Biochemist: A tryptophan sits among helical alanines and glutamates at the site on our target, a YCII-related domain-containing protein from Actinomycetes. The binder is an antibody Fv, numbered sequentially along each chain.

Target: MEFALLVFGQETDWDRMTPQEREERFTANRAYGRAMTEAGVRIVYGARLARPACAEHEERAGEGVREVGGLWIIDVPSEEEALSWARAMPLSDSGRVEVRRCDGPPRDRESARPPA

Starting Fv: VH: QVQLQQSDAELVKPGASVKISCKASGYTDDFRLFHWVKQKPEQGLEWIGYIAPEFDLIKYNEKFKGKATLTADKSSSTAYMQLNSLTSEDSAVYFCKMKSHAYWGQGTTLTVSS VL: DIVMTQSQKFMSTSLGNRVSVTCKASQNIYNYLAWFQQKPGQSPKTLIYSASNRFSGVPDRFTGSGSGTDFTLTINNVQSEDLAEYFCQQNYYSTATFGGGTKLEIK

Modelled complex:
């Protein structure tokens, strides 16, 4: 089953970090990804997301809309296992993670393909 | 060079408990994730579980819940596996390993005999 | 659990020959497969990871191929030191499972 680990954090914490503190954060995130791989968790995708640049998104964030700053898509046997990894995620003091099962139409691996 | 040194072979009676150690040295990572594997002659290899102390994570194969208890000491980079209520079915060689497929300990032979 | 099947428990060959050890997964594991060599009285040693990548220090006569459910370890130009048992392992899920092993004899 594929789960999204949606990472929420205050960009204020990031903006106040020294270059060394930012590198320590990157190092911690890479170690987290490597630990999942070493444990046998398949990482479908992972990325840090830039701040929204669209005026519509800025307005929503200013109105208290939660801002996603990163995500992992992982393939694990159960929600319990996804929650265990979410709890282990290295987060800043204001950081939070939300676990959501990927609940779209199943990809048909035999017929789900783009043109070459 | 990463090395995994396991504790010595054990000969024990049925019903006893044993604690096997695995000490990691020569690593440069800021975390350790120890896998444990059981090997019986003729029955192949079975994955027992893993422990990642820096992440406060322990995962068991369901077959080994209640039989095995995984602990670790971060300061000494040592993982432990306790096996409880031993029977002859627990006689095997037990390995620790790190980094999925890179480093194996030398193995610890457990013999449960009456 | 994902069942890993090595259908041949024993294989016999001669020095210099080519031998192929097969491994079948009960479901798609993409390329998340490793091959191990275990010589008598020793711990396992990694040969191949991610189905086809040789681990550091492994001779290039060992090659891994396949994806999905069917995987092959090929040993070209078999040497006397290749007397060992060979296991596949899936690491697609955290509950890792192993093939039953294939013992290679060299005559």
């Amino acid at each position: 089953m594929e789960f999204a680990l949606l990472v929420f954090g205050q960009e204020t914490d990031w903006d106040r970090m020294t270059p060394q503190e930012r590198e320590e954060r990157f190092t911690a995130n890479r170690a987290y990804g490597r630990a999942m791989t070493e444990a046998g968790v398949r990482i479908v995708y992972g990325a840090r997301l830039a701040r929204p640049a669209c005026a519509e998104h800025e307005e929503r964030a200013g109105e208290g809309v939660r801002e996603v700053g990163g995500l992992w898509i992982i393939d694990v046997p159960s929600e319990e296992e996804a929650l265990s990894w979410a709890r282990a995620m290295p987060l800043s003091d204001s950081g939070r993670v939300e676990v959501r099962r990927c609940d779209g139409p199943p990809r048909d691996r035999e017929s789900a393909r783009p043109p070459a | 060079q990463v090395q995994l040194q396991q504790s010595d072979a054990e000969l024990v009676k049925p019903g006893a408990s044993v604690k096997i150690s695995c000490k990691a040295s020569g690593y440069t990572d800021d975390f350790r994730l120890f896998h444990w594997v059981k090997q019986k002659p003729e029955q192949g290899l079975e994955w027992i579980g893993y422990i990642a102390p820096e992440f406060d994570l322990i995962k068991y194969n369901e077959k080994f819940k209640g039989k095995a208890t995984l602990t670790a000491d971060k300061s000494s980079s040592t993982a432990y596996m306790q096996l409880n209520s031993l029977t002859s079915e627990d006689s095997a060689v037990y390995f620790c390993k790190m980094k999925s497929h890179a480093y194996w300990g030398q193995g610890t032979t457990l013999t449960v005999s009456s | 659990d994902i069942v890993m099947t090595q259908s041949q428990k024993f294989m016999s060959t001669s020095l210099g020959n080519r031998v192929s050890v097969t491994c079948k997964a009960s479901q798609n594991i993409y390329n998340y497969l490793a091959w191990f060599q275990q010589k008598p009285g020793q711990s396992p040693k990694t040969l191949i990871y991610s189905a086809s990548n040789r681990f550091s220090g492994v001779p290039d006569r060992f090659t891994g191929s396949g994806s999905g459910t069917d995987f092959t370890l090929t040993i070209n130009n078999v040497q006397s030191e290749d007397l060992a048992e060979y296991f596949c392992q899936q690491n697609y899920y955290s509950t890792a499972t192993f093939g039953g092993g294939t013992k290679l004899e060299i005559k």

Structural biologist: Every structure and outcome here is computed, with no experimental check. Residues I give without a chain belong to the target.

Biochemist: The first step is light-chain N91S, in CDR-L3, where the asparagine only grazes G40. Which way does binding move?

Structural biologist: Neither way, by prediction, so the starting design remains the current lead. Serine grazes G40 too. Light-chain Y30 loses its hydrogen bond to R109 and settles against R42.

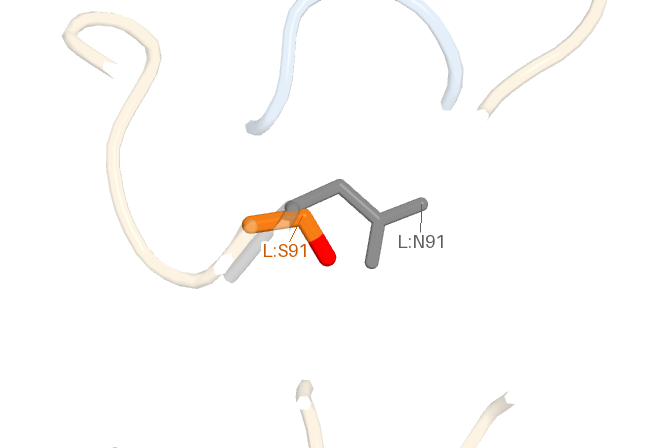
Light-chain N91S, with no target residue near enough to draw; close-ups show old side chains gray, new ones orange and target residues blue. Dashes in these pictures mark polar contacts in a single prediction; a bond that most other predictions lack is treated as absent in the text.

Biochemist: Is light-chain N91T, at that same marginal contact, favourable?

Structural biologist: Yes, it is predicted to be, and it becomes the current lead. Threonine still just brushes G40, and the R109 bond again goes, but heavy-chain Y50 now hydrogen-bonds to the tryptophan, W85. The benefit may be indirect.

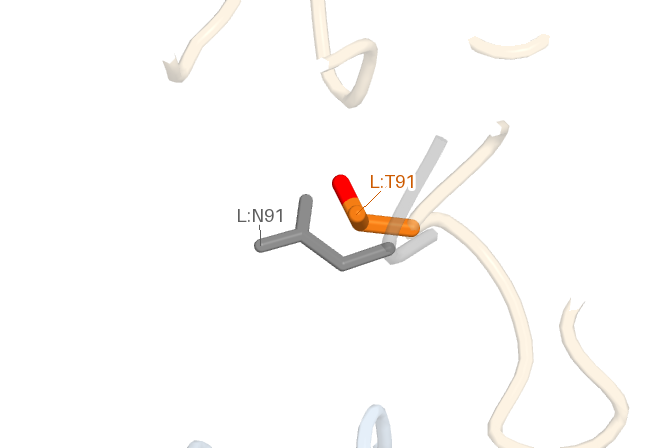
Light-chain N91T, with no target residue close enough to show.

Biochemist: Heavy-chain F55, in CDR-H2, lies against the target's Y32, A35 and A88. Would F55Y strengthen the grip?

Structural biologist: Modelled binding stays roughly where it was, so the phenylalanine stays. Tyrosine keeps that packing and hydrogen-bonds to the backbone of A31 and Y32. Heavy-chain D30 loses a salt bridge to R34, perhaps offsetting the gain.

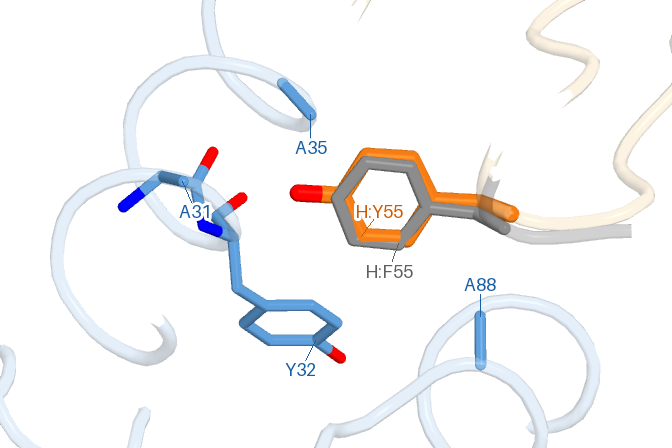
Heavy-chain F55Y with target A31, Y32, A35 and A88.

Biochemist: Next is heavy-chain L33R with light-chain Y32M+T91L+Y92R. The leucine touches E38 and A39, and the threonine skims G40. Both tyrosines contact R42, and light-chain Y92 hydrogen-bonds to D75. What happens?

Structural biologist: Predicted binding decreases sharply, and no reliable complex emerges. An arginine beside R42 might be repelled, but the mutations cannot be judged separately.

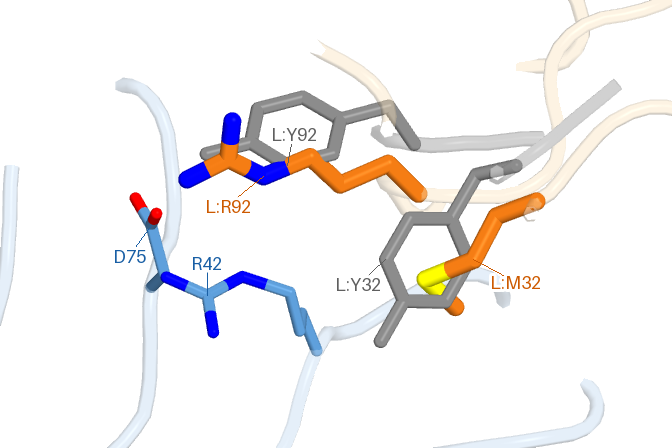
Light-chain Y92R+Y32M, overlaid on the earlier design's pose, with target R42 and D75.

Biochemist: Light-chain Y93 covers D75, V76 and P77 and hydrogen-bonds to D75. Will Y93K engage the target more strongly?

Structural biologist: No, far less strongly in the model. Lysine forms a salt bridge with D75, but the ring's packing disappears, as does heavy-chain Y50's bond to W85. A charge pair apparently cannot replace that broad contact.

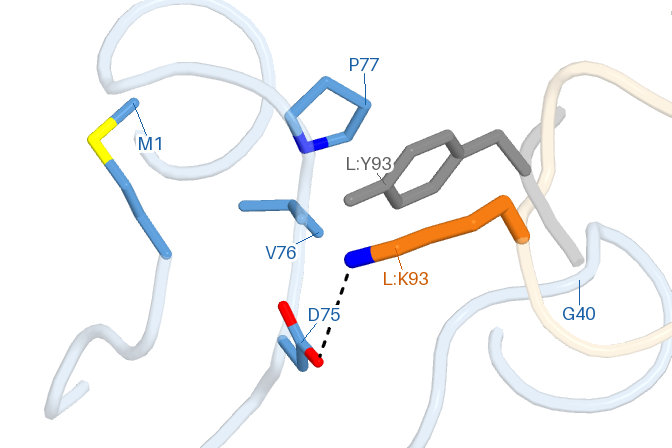
Light-chain Y93K with target M1, G40, D75, V76 and P77.

Biochemist: Back to heavy-chain F55, against the target's Y32, A35 and A88. Which direction does F55V take us?

Structural biologist: Steeply downward in the prediction, with no trustworthy placement. Valine is probably too short to span a patch that either aromatic ring covers.

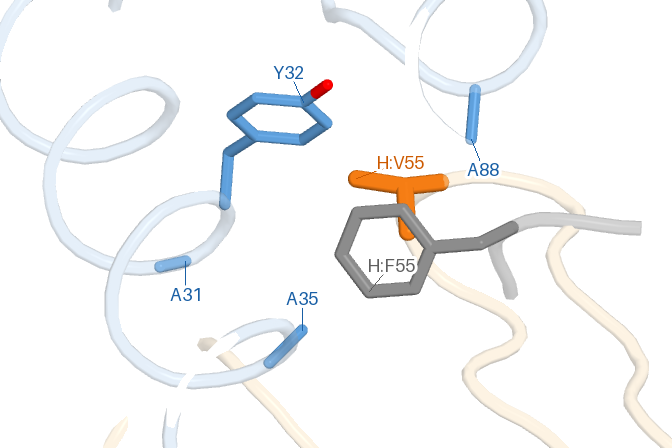
Heavy-chain F55V with target A31, Y32, A35 and A88.

Biochemist: Now heavy-chain D29I+F31P+Y50H with light-chain T91G. The aspartate sits near the like-charged E38, and the phenylalanine rests on A31, R34, A35 and E38. The tyrosine meets A39 and W85, and the threonine skims G40. Is this favourable?

Structural biologist: No, it is predicted to be very unfavourable, and the docking is uncertain. Losing the phenylalanine's packing could hurt, as could altering the loop with proline, but no single cause is isolated.

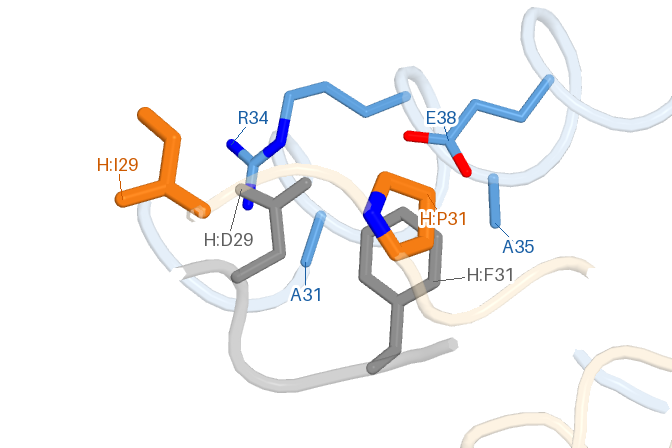
Heavy-chain F31P+D29I, overlaid on the earlier design's pose, with target A31, R34, A35 and E38.

Biochemist: Heavy-chain L33, in CDR-H1, contacts E38 and A39. Would L33V tighten the grip?

Structural biologist: Yes, computed binding strengthens, making this the current lead. Valine keeps both contacts, while heavy-chain S100 gains hydrogen bonds to E38 and heavy-chain Y50 leans on W85. The shorter side chain may let the helix sit closer.

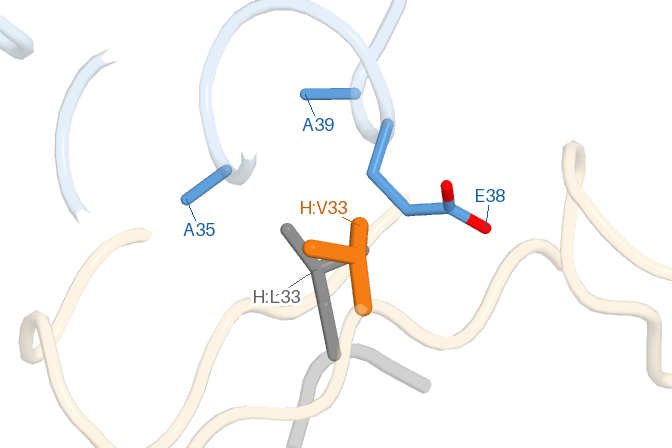
Heavy-chain L33V with target A35, E38 and A39.

Biochemist: What happens with heavy-chain F55Y+L57V+K99G+S100V? The phenylalanine covers the target's Y32, A35 and A88, and the leucine touches S84 and W85. The lysine and serine, in CDR-H3, both hydrogen-bond to E38.

Structural biologist: Predicted binding increases, and all four mutations enter the current lead. Heavy-chain Y55 bonds to the backbone of A31 and Y32 and reaches W85, while heavy-chain V57 keeps the leucine's contacts. The glycine scarcely meets E38, but heavy-chain V100 bonds to it backbone to backbone and nestles against it and A39. Heavy-chain A52 also meets W85, and heavy-chain Y50 bonds to E81. This step alone cannot divide the credit.

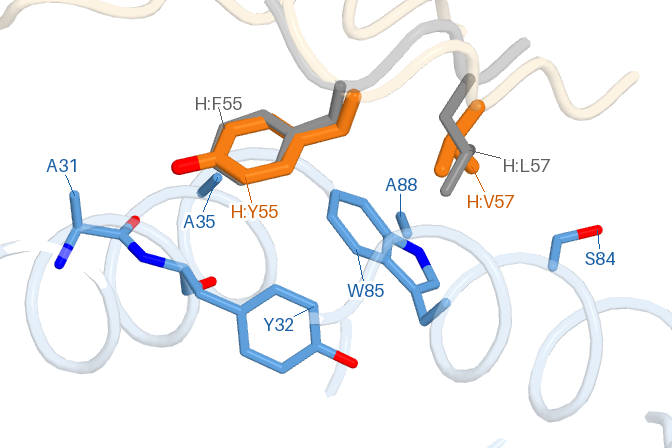
Heavy-chain F55Y+L57V with target A31, Y32, A35, S84, W85 and A88.

Biochemist: Take heavy-chain V33F+Y50F+G99D with light-chain S94G. The valine touches A35, E38 and A39, the tyrosine bonds to E81 and W85, and the glycine grazes E38. The serine bonds to G40 and E81. Is engagement stronger?

Structural biologist: No, it is expected to be much weaker, with no dependable pose. Lost hydroxyls, a bulky ring against the helix and an acid near E38 are all plausible causes.

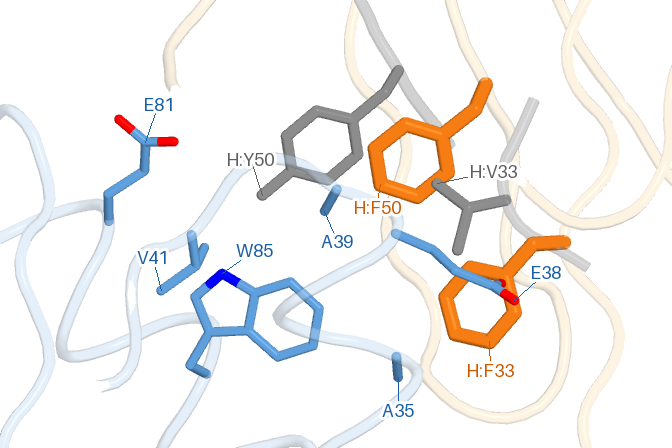
Heavy-chain Y50F+V33F with target A35, E38, A39, V41, E81 and W85.

Biochemist: Then heavy-chain Y55F+V57I with light-chain Y30R+Y32F. Heavy-chain Y55 bonds to the helix backbone, and heavy-chain V57 touches S84 and W85. Light-chain Y30 brushes A112, and light-chain Y32 meets R42 and P115. Which way does this go?

Structural biologist: Predicted binding deteriorates greatly. The heavy-chain phenylalanine loses the backbone bonds and W85, the isoleucine extends to A88, and the light-chain phenylalanine loses P115. The arginine lands near R42, where repulsion may contribute.

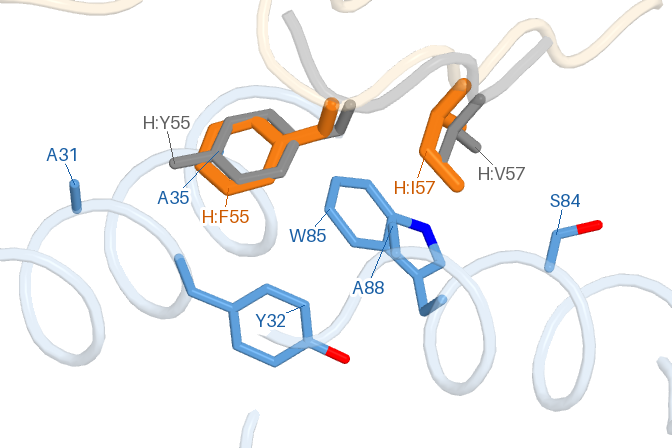
Heavy-chain Y55F+V57I with target A31, Y32, A35, S84, W85 and A88.

Biochemist: Is heavy-chain F31L+V57T+G99Y with light-chain S94G favourable? The phenylalanine lies along the helix from A31 to E38, and the valine touches S84 and W85. The glycine grazes E38, and the serine bonds to G40 and E81.

Structural biologist: No, the model finds it strongly unfavourable. Leucine makes no lasting contact, threonine keeps only W85, and the new glycine bonds to A39's backbone instead. The new tyrosine gains E38, but heavy-chain Y50 loses its hydrogen bonds. The losses probably add up.

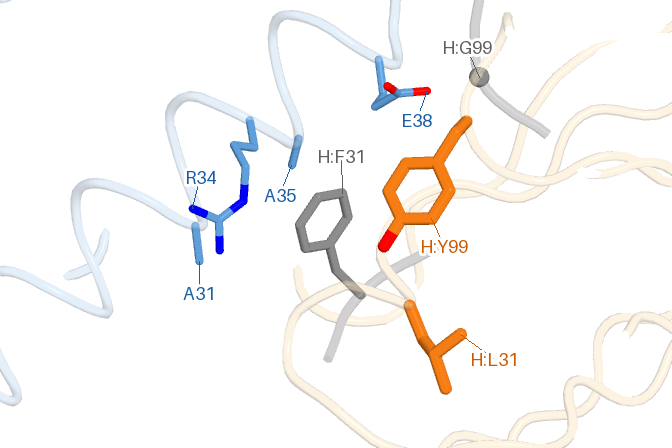
Heavy-chain F31L+G99Y with target A31, R34, A35 and E38.

Biochemist: Heavy-chain G99 hardly reaches E38. Would G99K alone strengthen the grip?

Structural biologist: Predicted binding is about unchanged, so the glycine stays. Lysine contacts E38 and G40, but heavy-chain V100 loses its backbone bond to E38, possibly an even trade.

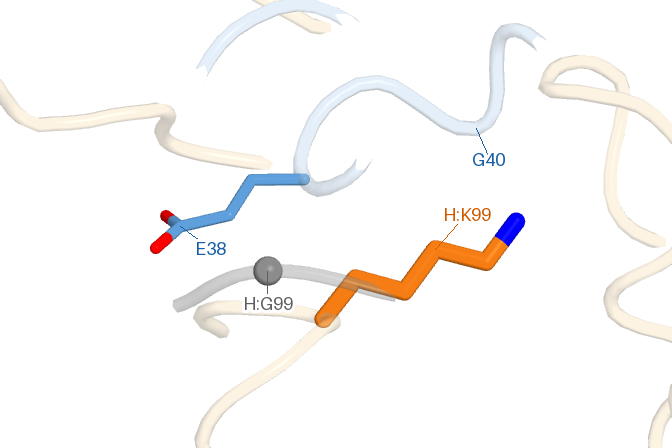
Heavy-chain G99K with target E38 and G40.

Biochemist: Heavy-chain V57 rests on S84 and W85. What happens with V57L?

Structural biologist: Computed binding decreases. Leucine adds A88, but heavy-chain A52 and Y55 lose W85, and heavy-chain Y50 loses its bond to E81. The longer side chain seems to hold its neighbours away, suggesting that valine contributed to the earlier combined gain.

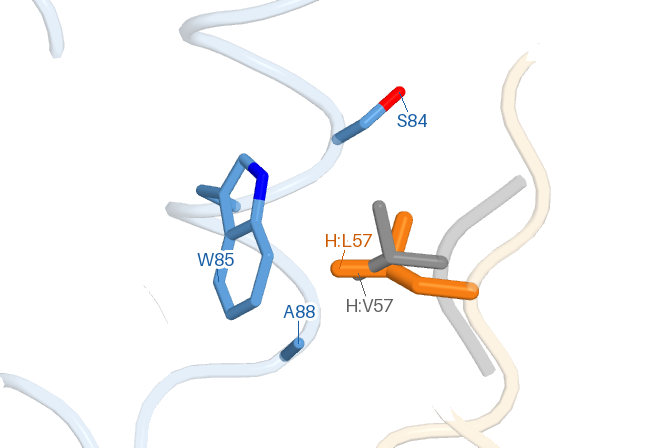
Heavy-chain V57L with target S84, W85 and A88.

Biochemist: Heavy-chain V33 sits against A35, E38 and A39. Will V33M engage more strongly?

Structural biologist: No, far less strongly by prediction, and no convincing complex forms. With valine also outdoing leucine, space here looks tight.

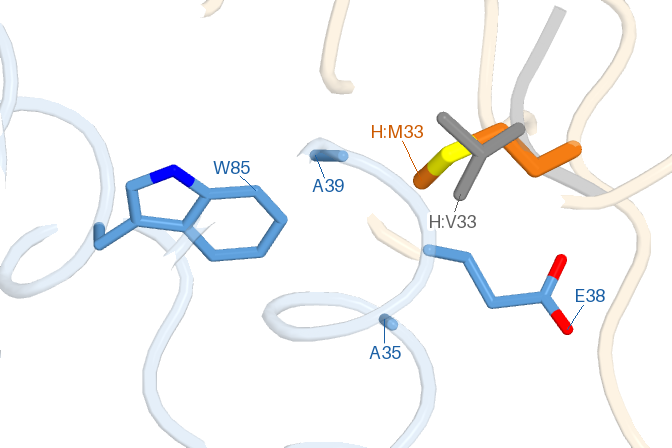
Heavy-chain V33M with target A35, E38, A39 and W85.

Biochemist: Which design comes out best overall?

Structural biologist: The one carrying heavy-chain L33V+F55Y+L57V+K99G+S100V and light-chain N91T. It is predicted to bind far better than the start, with a confidently modelled interface.

Final Fv: VH: QVQLQQSDAELVKPGASVKISCKASGYTDDFRVFHWVKQKPEQGLEWIGYIAPEYDVIKYNEKFKGKATLTADKSSSTAYMQLNSLTSEDSAVYFCKMGVHAYWGQGTTLTVSS VL: DIVMTQSQKFMSTSLGNRVSVTCKASQNIYNYLAWFQQKPGQSPKTLIYSASNRFSGVPDRFTGSGSGTDFTLTINNVQSEDLAEYFCQQTYYSTATFGGGTKLEIK

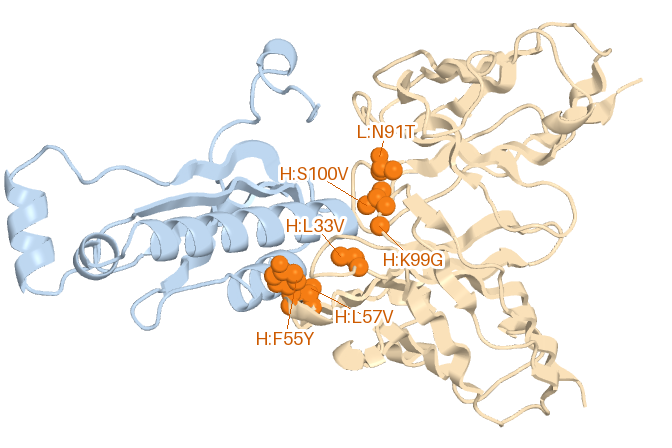
The final complex, with the target pale blue, the binder pale orange and side chains that differ from the start as orange spheres.

Biochemist: So what does this target want from a binder?

Structural biologist: The predictions favour a close fit against W85 and the helix running from A31 to A39. On the heavy chain, that means compact valines at 33 and 57 and an aromatic ring at 55. In the best design, heavy-chain F31 and V100 also line that helix, and heavy-chain Y50 hydrogen-bonds to E81 and W85, though none is tested alone. Heavy-chain 99 accepts glycine or lysine.

On the light chain, they favour threonine at 91 and tyrosine at 93, over D75, V76 and P77. Light-chain Y32 and Y92 hold R42, and light-chain S94 bonds to G40 and E81.

Avoid longer side chains at heavy-chain 33 and 57, shrinking the ring at heavy-chain 55, and trading light-chain Y93's packing for a salt bridge. Positive charge near R42 also looks risky, though that evidence comes only from combined mutations.